# Fitting a nanobody to the helical face of an aldoketomutase

This site on the aldoketomutase from Povalibacter poses a problem of mixed chemistry. Its helices carry charged side chains, which are costly to strip of water without supplying polar partners, next to glycines, alanines and larger nonpolar residues. A binder has to accommodate all of them on one surface. The structures and binding effects described here are computed predictions, and none has been measured.

Target sequence: MHLQYVSFNVPDVERSCDFYIGLLGMSRQGSIDLGNGITETLLGCESAVSAPGAGIILMHDANRDKPYERGNAFSRIIFNVPDIAGMIERLQAAGVRVVKPPTQVESQNLVYALVKDPDGFLVELLESRRR

Starting nanobody: QVQLQESGGGLVQAGGSLRLSCAKSGRPVSPSVMGWFRQAPGKEREFVAAILRYSGSTNYADSVKGRFTILRDKGMNTAYLQMNSLEPEDTAVYYCAAIVPEPGGGGPETFWGQGTQVTVSS

Backbone model:
């Protein structure tokens, strides 16, 4: 058993793709039409031939015009990234809000940062020592 | 390999206009972001404008908002910077930048042009 997808609603799929595909480097794996104006856009990280990692589903309702309520129970999504300083620089150049700049964890050999996606979801970037 | 080539820089009087162009060549993969930065003498390079591939959203530095417009072609292989109401403070070397996906699903990489000089005389 492995985690396949985490799904959340977005008002603008292309805006989310700018962040998750364009800036973070996820791949579009496909889309599914569920009917009644509802679609799923499937995003994955590295498309390994044998076993793709966990992904994200962007849910979109074409009939909805009101903002979604993010709530306060969901904390964040965490991505392991190879060059956190370079990624934060690119994110800032694209107008992404940086909540926490790259910060060394004192007792561990890792660096983390916090940013917001286009809809205000918190995203953690984590740089591990080695892959 | 990806190469960016700027053009359209030059000398212009205050209040005038210039249009910079940036052409991407090399790998046939479309950039996810194209943008412009500038560096005045004795200052650090600063962000000017960016345009995003999927939404077409644009972002501008406060100092140029309302005067500069970033544009792109449909393939995202050429970006333009329309600069209106130029001021002497806009004098700088202008650099094109692009974020391009890596083949095989590697993380995106940033590429830079060589820069083009813009000089605004009063």
């Amino acid at each position: 058993m492995h985690l396949q997808y985490v799904s959340f609603n977005v008002p603008d799929v292309e805006r989310s793709c700018d962040f998750y595909i364009g800036l973070l480097g996820m791949s579009r794996q496909g889309s599914i039409d569920l009917g009644n104006g509802i679609t799923e856009t499937l995003l994955g990280c590295e498309s390994a031939v044998s076993a793709p990692g966990a992904g994200i589903i962007l849910m979109h309702d074409a009939n909805r015009d009101k903002p979604y309520e993010r709530g306060n129970a969901f904390s964040r999504i965490i991505f392991n990234v190879p060059d956190i300083a370079g990624m934060i620089e690119r994110l800032q150049a694209a107008g992404v809000r940086v909540v926490k700049p790259p910060t060394q964890v004192e007792s561990q050999n890792l660096v983390y940062a916090l940013v917001k996606d286009p809809d205000g979801f918190l995203v953690e970037l984590l740089e591990s020592r080695r892959r | 390999q990806v190469q960016l080539q700027e053009s359209g820089g030059g000398l212009v009087q205050a209040g005038g206009s210039l249009r910079l162009s940036c052409a991407k060549s090399g790998r046939p993969v479309s950039p996810s972001v194209m943008g412009w930065f500038r560096q005045a003498p004795g200052k650090e390079r600063e962000f000017v404008a960016a345009i995003l591939r999927y939404s077409g959203s644009t972002n501008y530095a406060d100092s140029v908002k309302g005067r500069f417009t970033i544009l792109r072609d449909k393939g995202m292989n050429t970006a333009y910077l329309q600069m209106n109401s130029l001021e002497p403070e806009d004098t700088a070397v202008y650099y094109c930048a692009a974020i391009v996906p890596e083949p095989g699903g590697g993380g995106p990489e940033t590429f830079w042009g060589q820069g083009t000089q813009v000089t605004v005389s009063s």

Numbering is sequential along each chain and follows no antibody scheme. In the starting model, the nanobody's CDR2 loop lies against the target helix bearing E14, R15 and D18. CDR1 meets the target's G22, CDR3 reaches its L23, G25 and R90, and the binder's framework residues F37 and F47 rest on the target's A93. Each variant is made from the incumbent, the best design so far, and compared with it.

## CDR3 beside the target's R90

T110->Y, in CDR3, gives a far lower predicted affinity. The threonine only grazes the target's R90, and with tyrosine the nanobody has no reliably modelled position on the target. The ring may be too bulky here, since a light contact need not mean spare room. The starting design remains the incumbent.

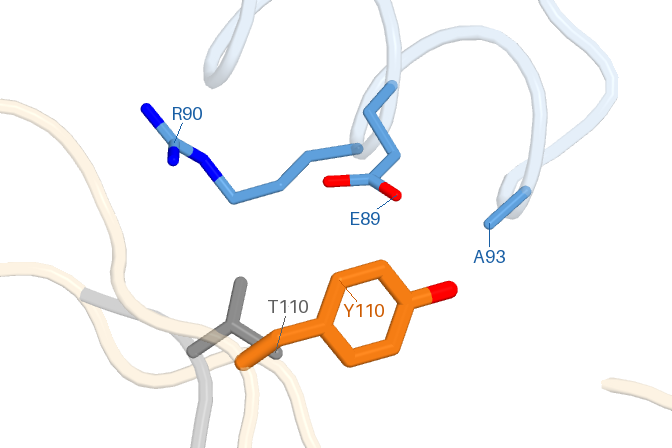
T110->Y is shown near the target's E89, R90 and A93, with the old side chain in gray, the new one in orange and target residues in blue. Each close-up shows one of several predicted models, with close polar atoms joined by dashes; the text goes by what most predictions agree on, which may be fewer bonds.

With P108->A, in the same loop, predicted affinity is about the same. Proline lies against the target's L23 and G25, whereas alanine leans on R90 and hydrogen-bonds to it through its own backbone. The binder's F47 and A50 also gain contact with the target's G95 and A94, respectively, and its G106 forms a backbone-to-backbone hydrogen bond with the target's G25. The rearrangement brings no net benefit, so proline stays.

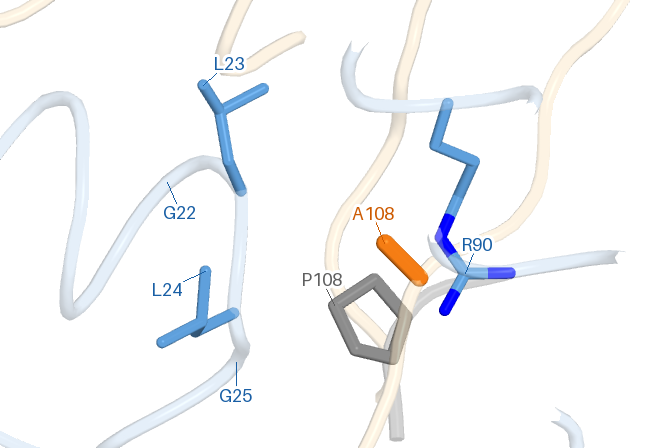
P108->A is shown with the target's G22, L23, L24, G25 and R90.

## CDR2 and the surfaces around the target's D18 and A94

The CDR2 mutation L52->D lowers predicted affinity sharply. Leucine rests against the target's D18, and the aspartate variant has no dependable binding geometry. A likely reason is that it removes a nonpolar cover and sets one negative charge beside another.

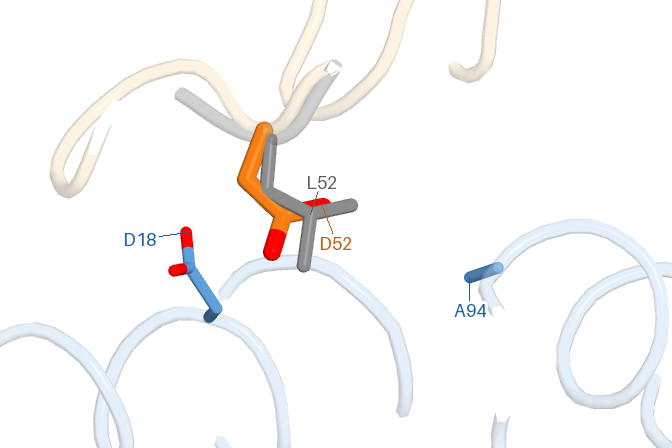
L52->D is shown near the target's D18 and A94, with the variant laid onto the earlier design's pose.

For Y54->H + S55->K, predicted affinity is far lower than the incumbent's. The binder's Y54 spreads over the target's E14, C17, D18 and I21, while S55 touches E14 and R15 and hydrogen-bonds to D18. The variant cannot be placed with confidence. Histidine offers less surface than tyrosine and lysine is much longer than serine, so either or both could be responsible.

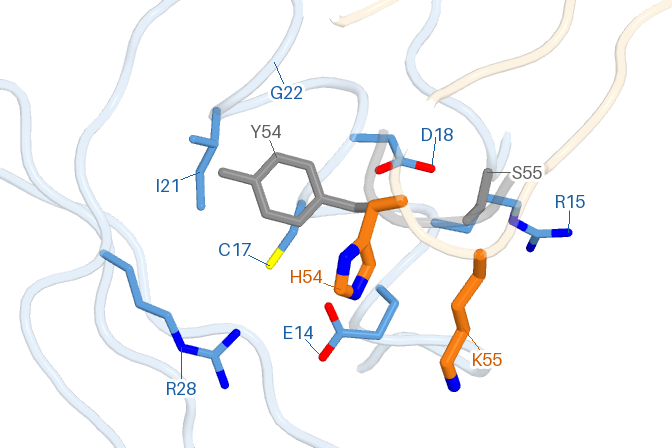
Y54->H + S55->K is shown among the target's E14, R15, C17, D18 and I21.

S55->T leaves predicted affinity essentially unchanged. Like serine, threonine touches the target's E14 and R15 and bonds to D18 through both backbone and side chain, as expected of another small hydroxyl residue. Elsewhere, the binder's L52 and N59 settle against the target's A94, and N59 shifts its hydrogen bond from that residue's backbone to A93's. The binder's F37 loses its contact with A93, and its R53 no longer bonds to D18. Serine is retained.

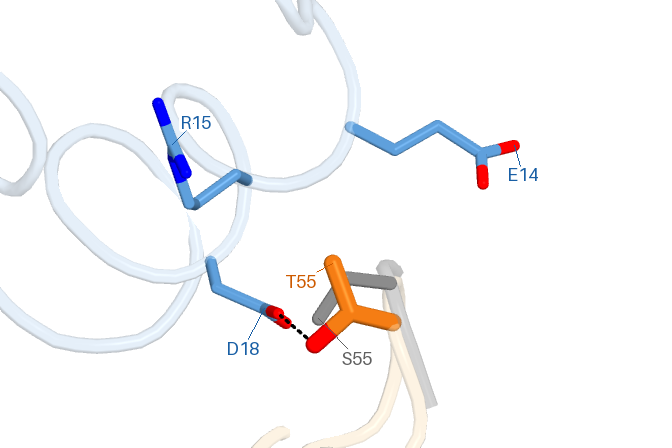
S55->T is shown beside the target's E14, R15 and D18.

Pairing CDR2 and CDR3 mutations in R53->Y + I99->N yields a lower predicted affinity. Position 53 keeps its backbone hydrogen bond to the target's D18, position 99 still touches R90, and the binder's A50 gains contact with the target's A94. These contacts do not explain the decline. Trading nonpolar isoleucine for an amide may carry a cost, but neither mutation is tested alone.

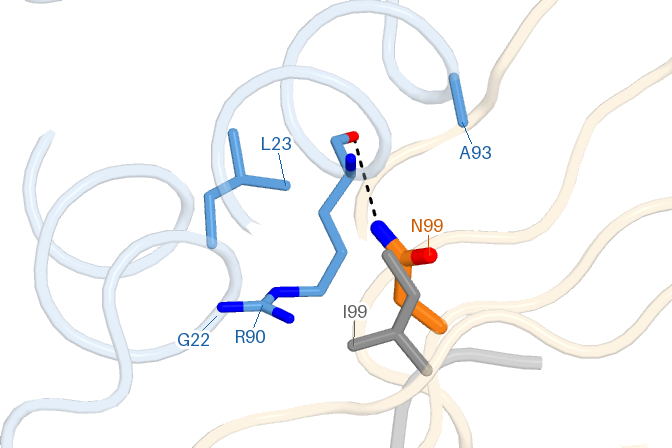
I99->N is shown with the target's G22, L23, R90 and A93.

S55->D brings a steep fall in predicted affinity. Serine's hydroxyl bonds to the target's D18, and the aspartate variant yields no trustworthy complex. A charged carboxylate cannot donate that hydrogen bond, and it is probably repelled by the target's E14 and D18.

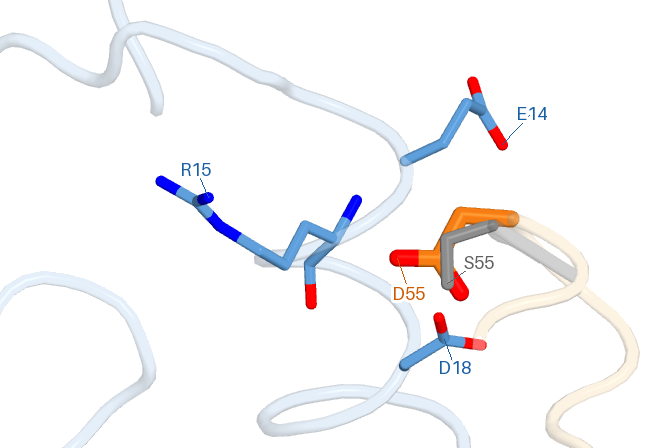
S55->D is shown near the target's E14, R15 and D18, with the variant superimposed on the earlier design's pose.

With S55->Y, predicted affinity is much lower. Serine's close fit against the target's E14, R15 and D18 gives way to an uncertain placement. Tyrosine has a hydroxyl too, but carries it at the far end of a ring. Since threonine is tolerated, the position seems to need a hydrogen-bond donor close to the backbone.

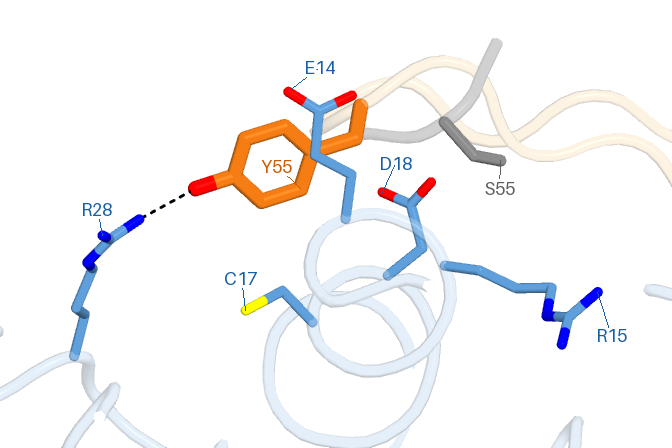
S55->Y is shown with the target's E14, R15, C17, D18 and R28.

N59->L, at the far end of CDR2, makes no appreciable difference to predicted affinity. Asparagine hydrogen-bonds to the backbone of the target's A94, while leucine lies against A94 and G95 instead. The binder's F37 also loses touch with the target's A93. Nonpolar contact appears able to stand in for the hydrogen bond, but the incumbent keeps its asparagine.

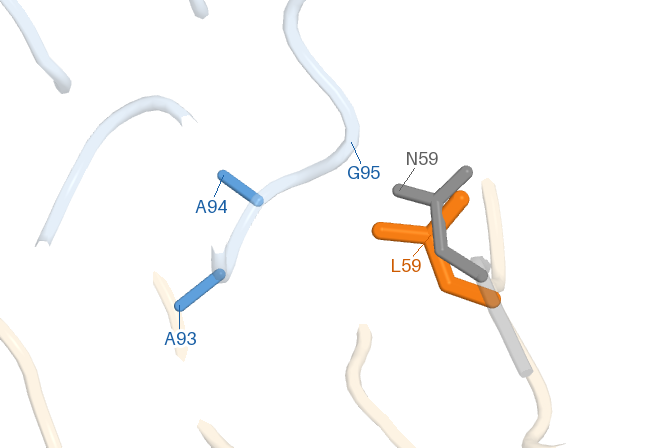
N59->L is shown beside the target's A93, A94 and G95.

The L52->N variant has a far lower predicted affinity. Where leucine sits against the target's D18, asparagine gives no well-defined arrangement. Because asparagine is neutral, charge repulsion cannot account for both this result and the one with aspartate. Loss of leucine's nonpolar surface is the simpler shared explanation.

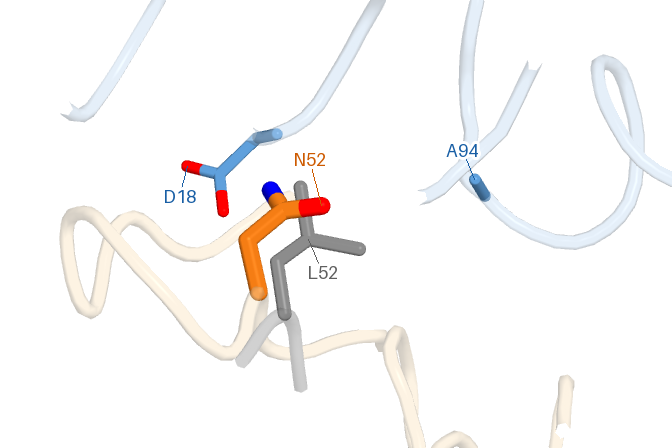
L52->N is shown with the target's D18 and A94.

Under L52->H + I99->P, predicted affinity drops a long way. The original side chains contact the target's D18 and R90, respectively, and the variant's position is unresolved. Histidine is another more polar replacement for leucine, while proline could distort the base of CDR3. Their effects cannot be separated, and the starting design is still the incumbent.

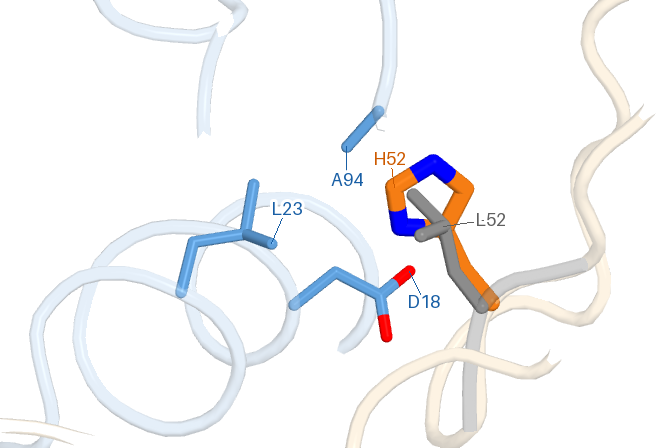
L52->H is shown near the target's D18, L23 and A94.

## CDR1, CDR3 and the margins of the site

S32->N + V33->R changes adjacent CDR1 residues and makes predicted affinity far lower. Serine nestles against the target's G22 and hydrogen-bonds to its backbone, while valine just brushes L23. No convincing complex emerges for the variant. Glycine lets a partner approach very closely, so enlarging either binder residue may push the surfaces apart.

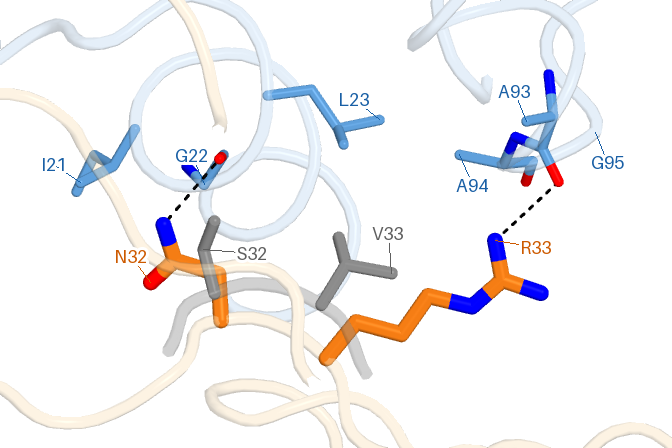
S32->N + V33->R is shown with the target's I21, G22, L23, A93, A94 and G95.

For V33->P + P108->Y, predicted affinity falls heavily. In the incumbent, V33 skims the target's L23 and P108 rests on L23 and G25, but the variant is too uncertainly placed to assign contacts. Proline at 33 removes a backbone hydrogen-bond donor and tyrosine at 108 adds considerable bulk. This pair alone cannot show which matters.

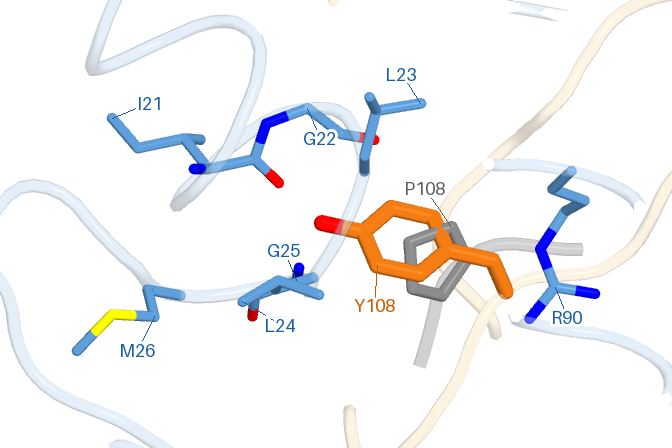
P108->Y is shown near the target's G22, L23, G25 and R90, with the variant laid onto the earlier design's pose.

G104->S, in CDR3, gives a higher predicted affinity. Neither glycine nor serine makes lasting contact with the target, but the binder's F47 now reaches the target's A94 and G95, and its A50 meets A94. Serine is less flexible than glycine and may steady the loop. That is an inference, and the added contacts are not a full explanation, since similar ones accompany P108->A without benefit. This variant becomes the incumbent.

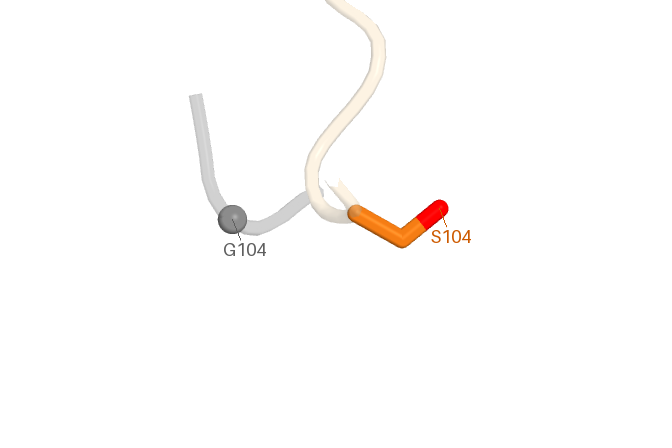
G104->S is shown with the old binder laid onto the new pose and no target residue close enough to be drawn.

P108->F, made with S104 in place, leaves predicted affinity about level. In this incumbent, proline contacts the target's G25 and R90, with a backbone hydrogen bond to R90. Phenylalanine extends the contact to G22 and L23 but gives up that bond, and the binder's N59 picks up the target's G95. The gains and the loss may cancel, and proline stays. Tolerance of a ring here hints that V33->P was the more damaging partner of P108->Y, although both the ring and the background differ.

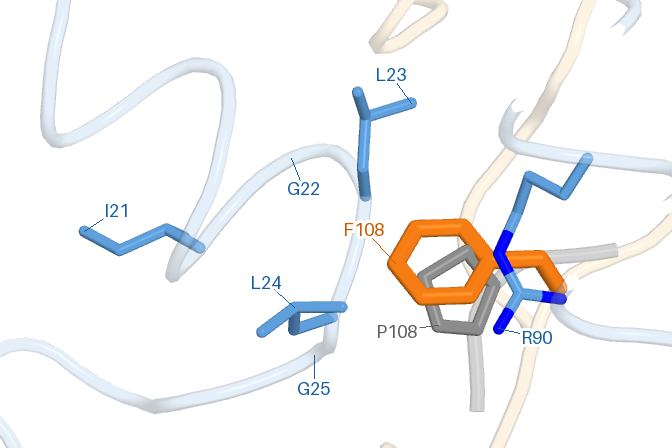
P108->F is shown among the target's I21, G22, L23, L24, G25 and R90.

With S32->L + V33->I, predicted affinity is far below the incumbent's. Before the change, S32 bonds to the backbone of the target's G22 and V33 now lies against the target's A94. Afterward, the nanobody has no secure placement. Leucine cannot make serine's side-chain hydrogen bond, and both mutations add bulk, so lost bonding and crowding are each plausible.

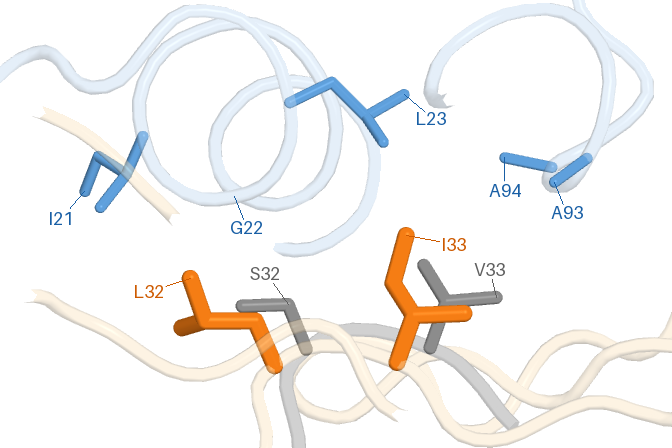
S32->L + V33->I is shown with the target's I21, G22, L23, A93 and A94.

R53->K + E102->R, spanning CDR2 and CDR3, raises predicted affinity. Lysine keeps the hydrogen bond to the target's D18, which comes from the binder's backbone, and position 102 has no persistent target contact before or after. The contacts therefore offer no explanation. A more positive binder may suit the target's acidic E14 and D18, but neither mutation can be credited separately. Both join S104 in the new incumbent.

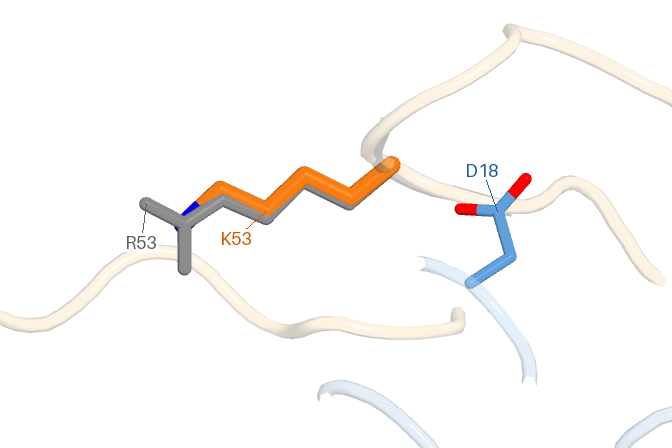
R53->K is shown beside the target's D18.

With V33->A, in CDR1, predicted affinity is higher. Valine presses against the target's A94, whereas alanine only lightly meets L23 and A94, and the binder's F47 loses contact with the target's A93. Since contact diminishes, added surface is an unlikely cause. The smaller side chain may relieve crowding and let its neighbors sit more comfortably. The mutation is carried forward.

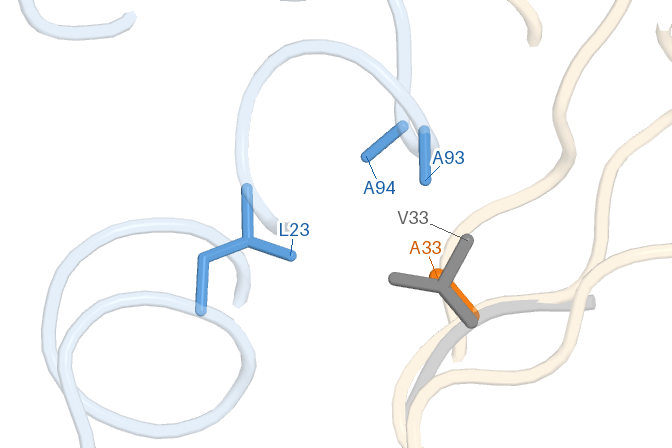
V33->A is shown with the target's L23, A93 and A94.

## The interface as a whole

The best design overall carries V33->A + R53->K + E102->R + G104->S. Its predicted affinity is far higher than the starting nanobody's, and its interface is modelled with confidence.

Final sequence: QVQLQESGGGLVQAGGSLRLSCAKSGRPVSPSAMGWFRQAPGKEREFVAAILKYSGSTNYADSVKGRFTILRDKGMNTAYLQMNSLEPEDTAVYYCAAIVPRPSGGGPETFWGQGTQVTVSS

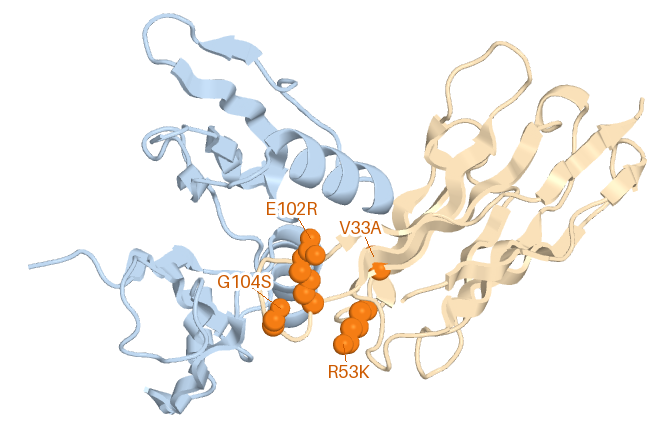
The whole final complex is shown with the target in pale blue, the binder in pale orange and the side chains that differ from the start as orange spheres.

The predictions favor a binder that preserves the CDR2 grip around the target's D18. That means nonpolar leucine at 52, backbone hydrogen bonds from positions 53 to 55, and a small hydroxyl side chain, serine or threonine, at 55. The binder's Y54 supplies a broad aromatic surface along the helix, and its S32 bonds to the backbone of the target's G22. Both look worth keeping, although each is changed only alongside another mutation.

Around the target's other helix, the modelled contact is largely nonpolar. The binder's F37, F47 and A50 cover the target's A93, A94 and G95, and its I99 lies against the target's L23 and R90. Binder position 59 accepts asparagine or leucine, and 108 accepts proline, alanine or phenylalanine, with little change in predicted affinity.

The predictions disfavor polar or acidic replacements at binder position 52, acidic or bulky ones at 55, tyrosine at 110, and enlarging 32 and 33 together. They favor keeping the central contacts intact and adjusting side chains that touch the target lightly or not at all, with alanine at 33, serine at 104, and lysine at 53 paired with arginine at 102.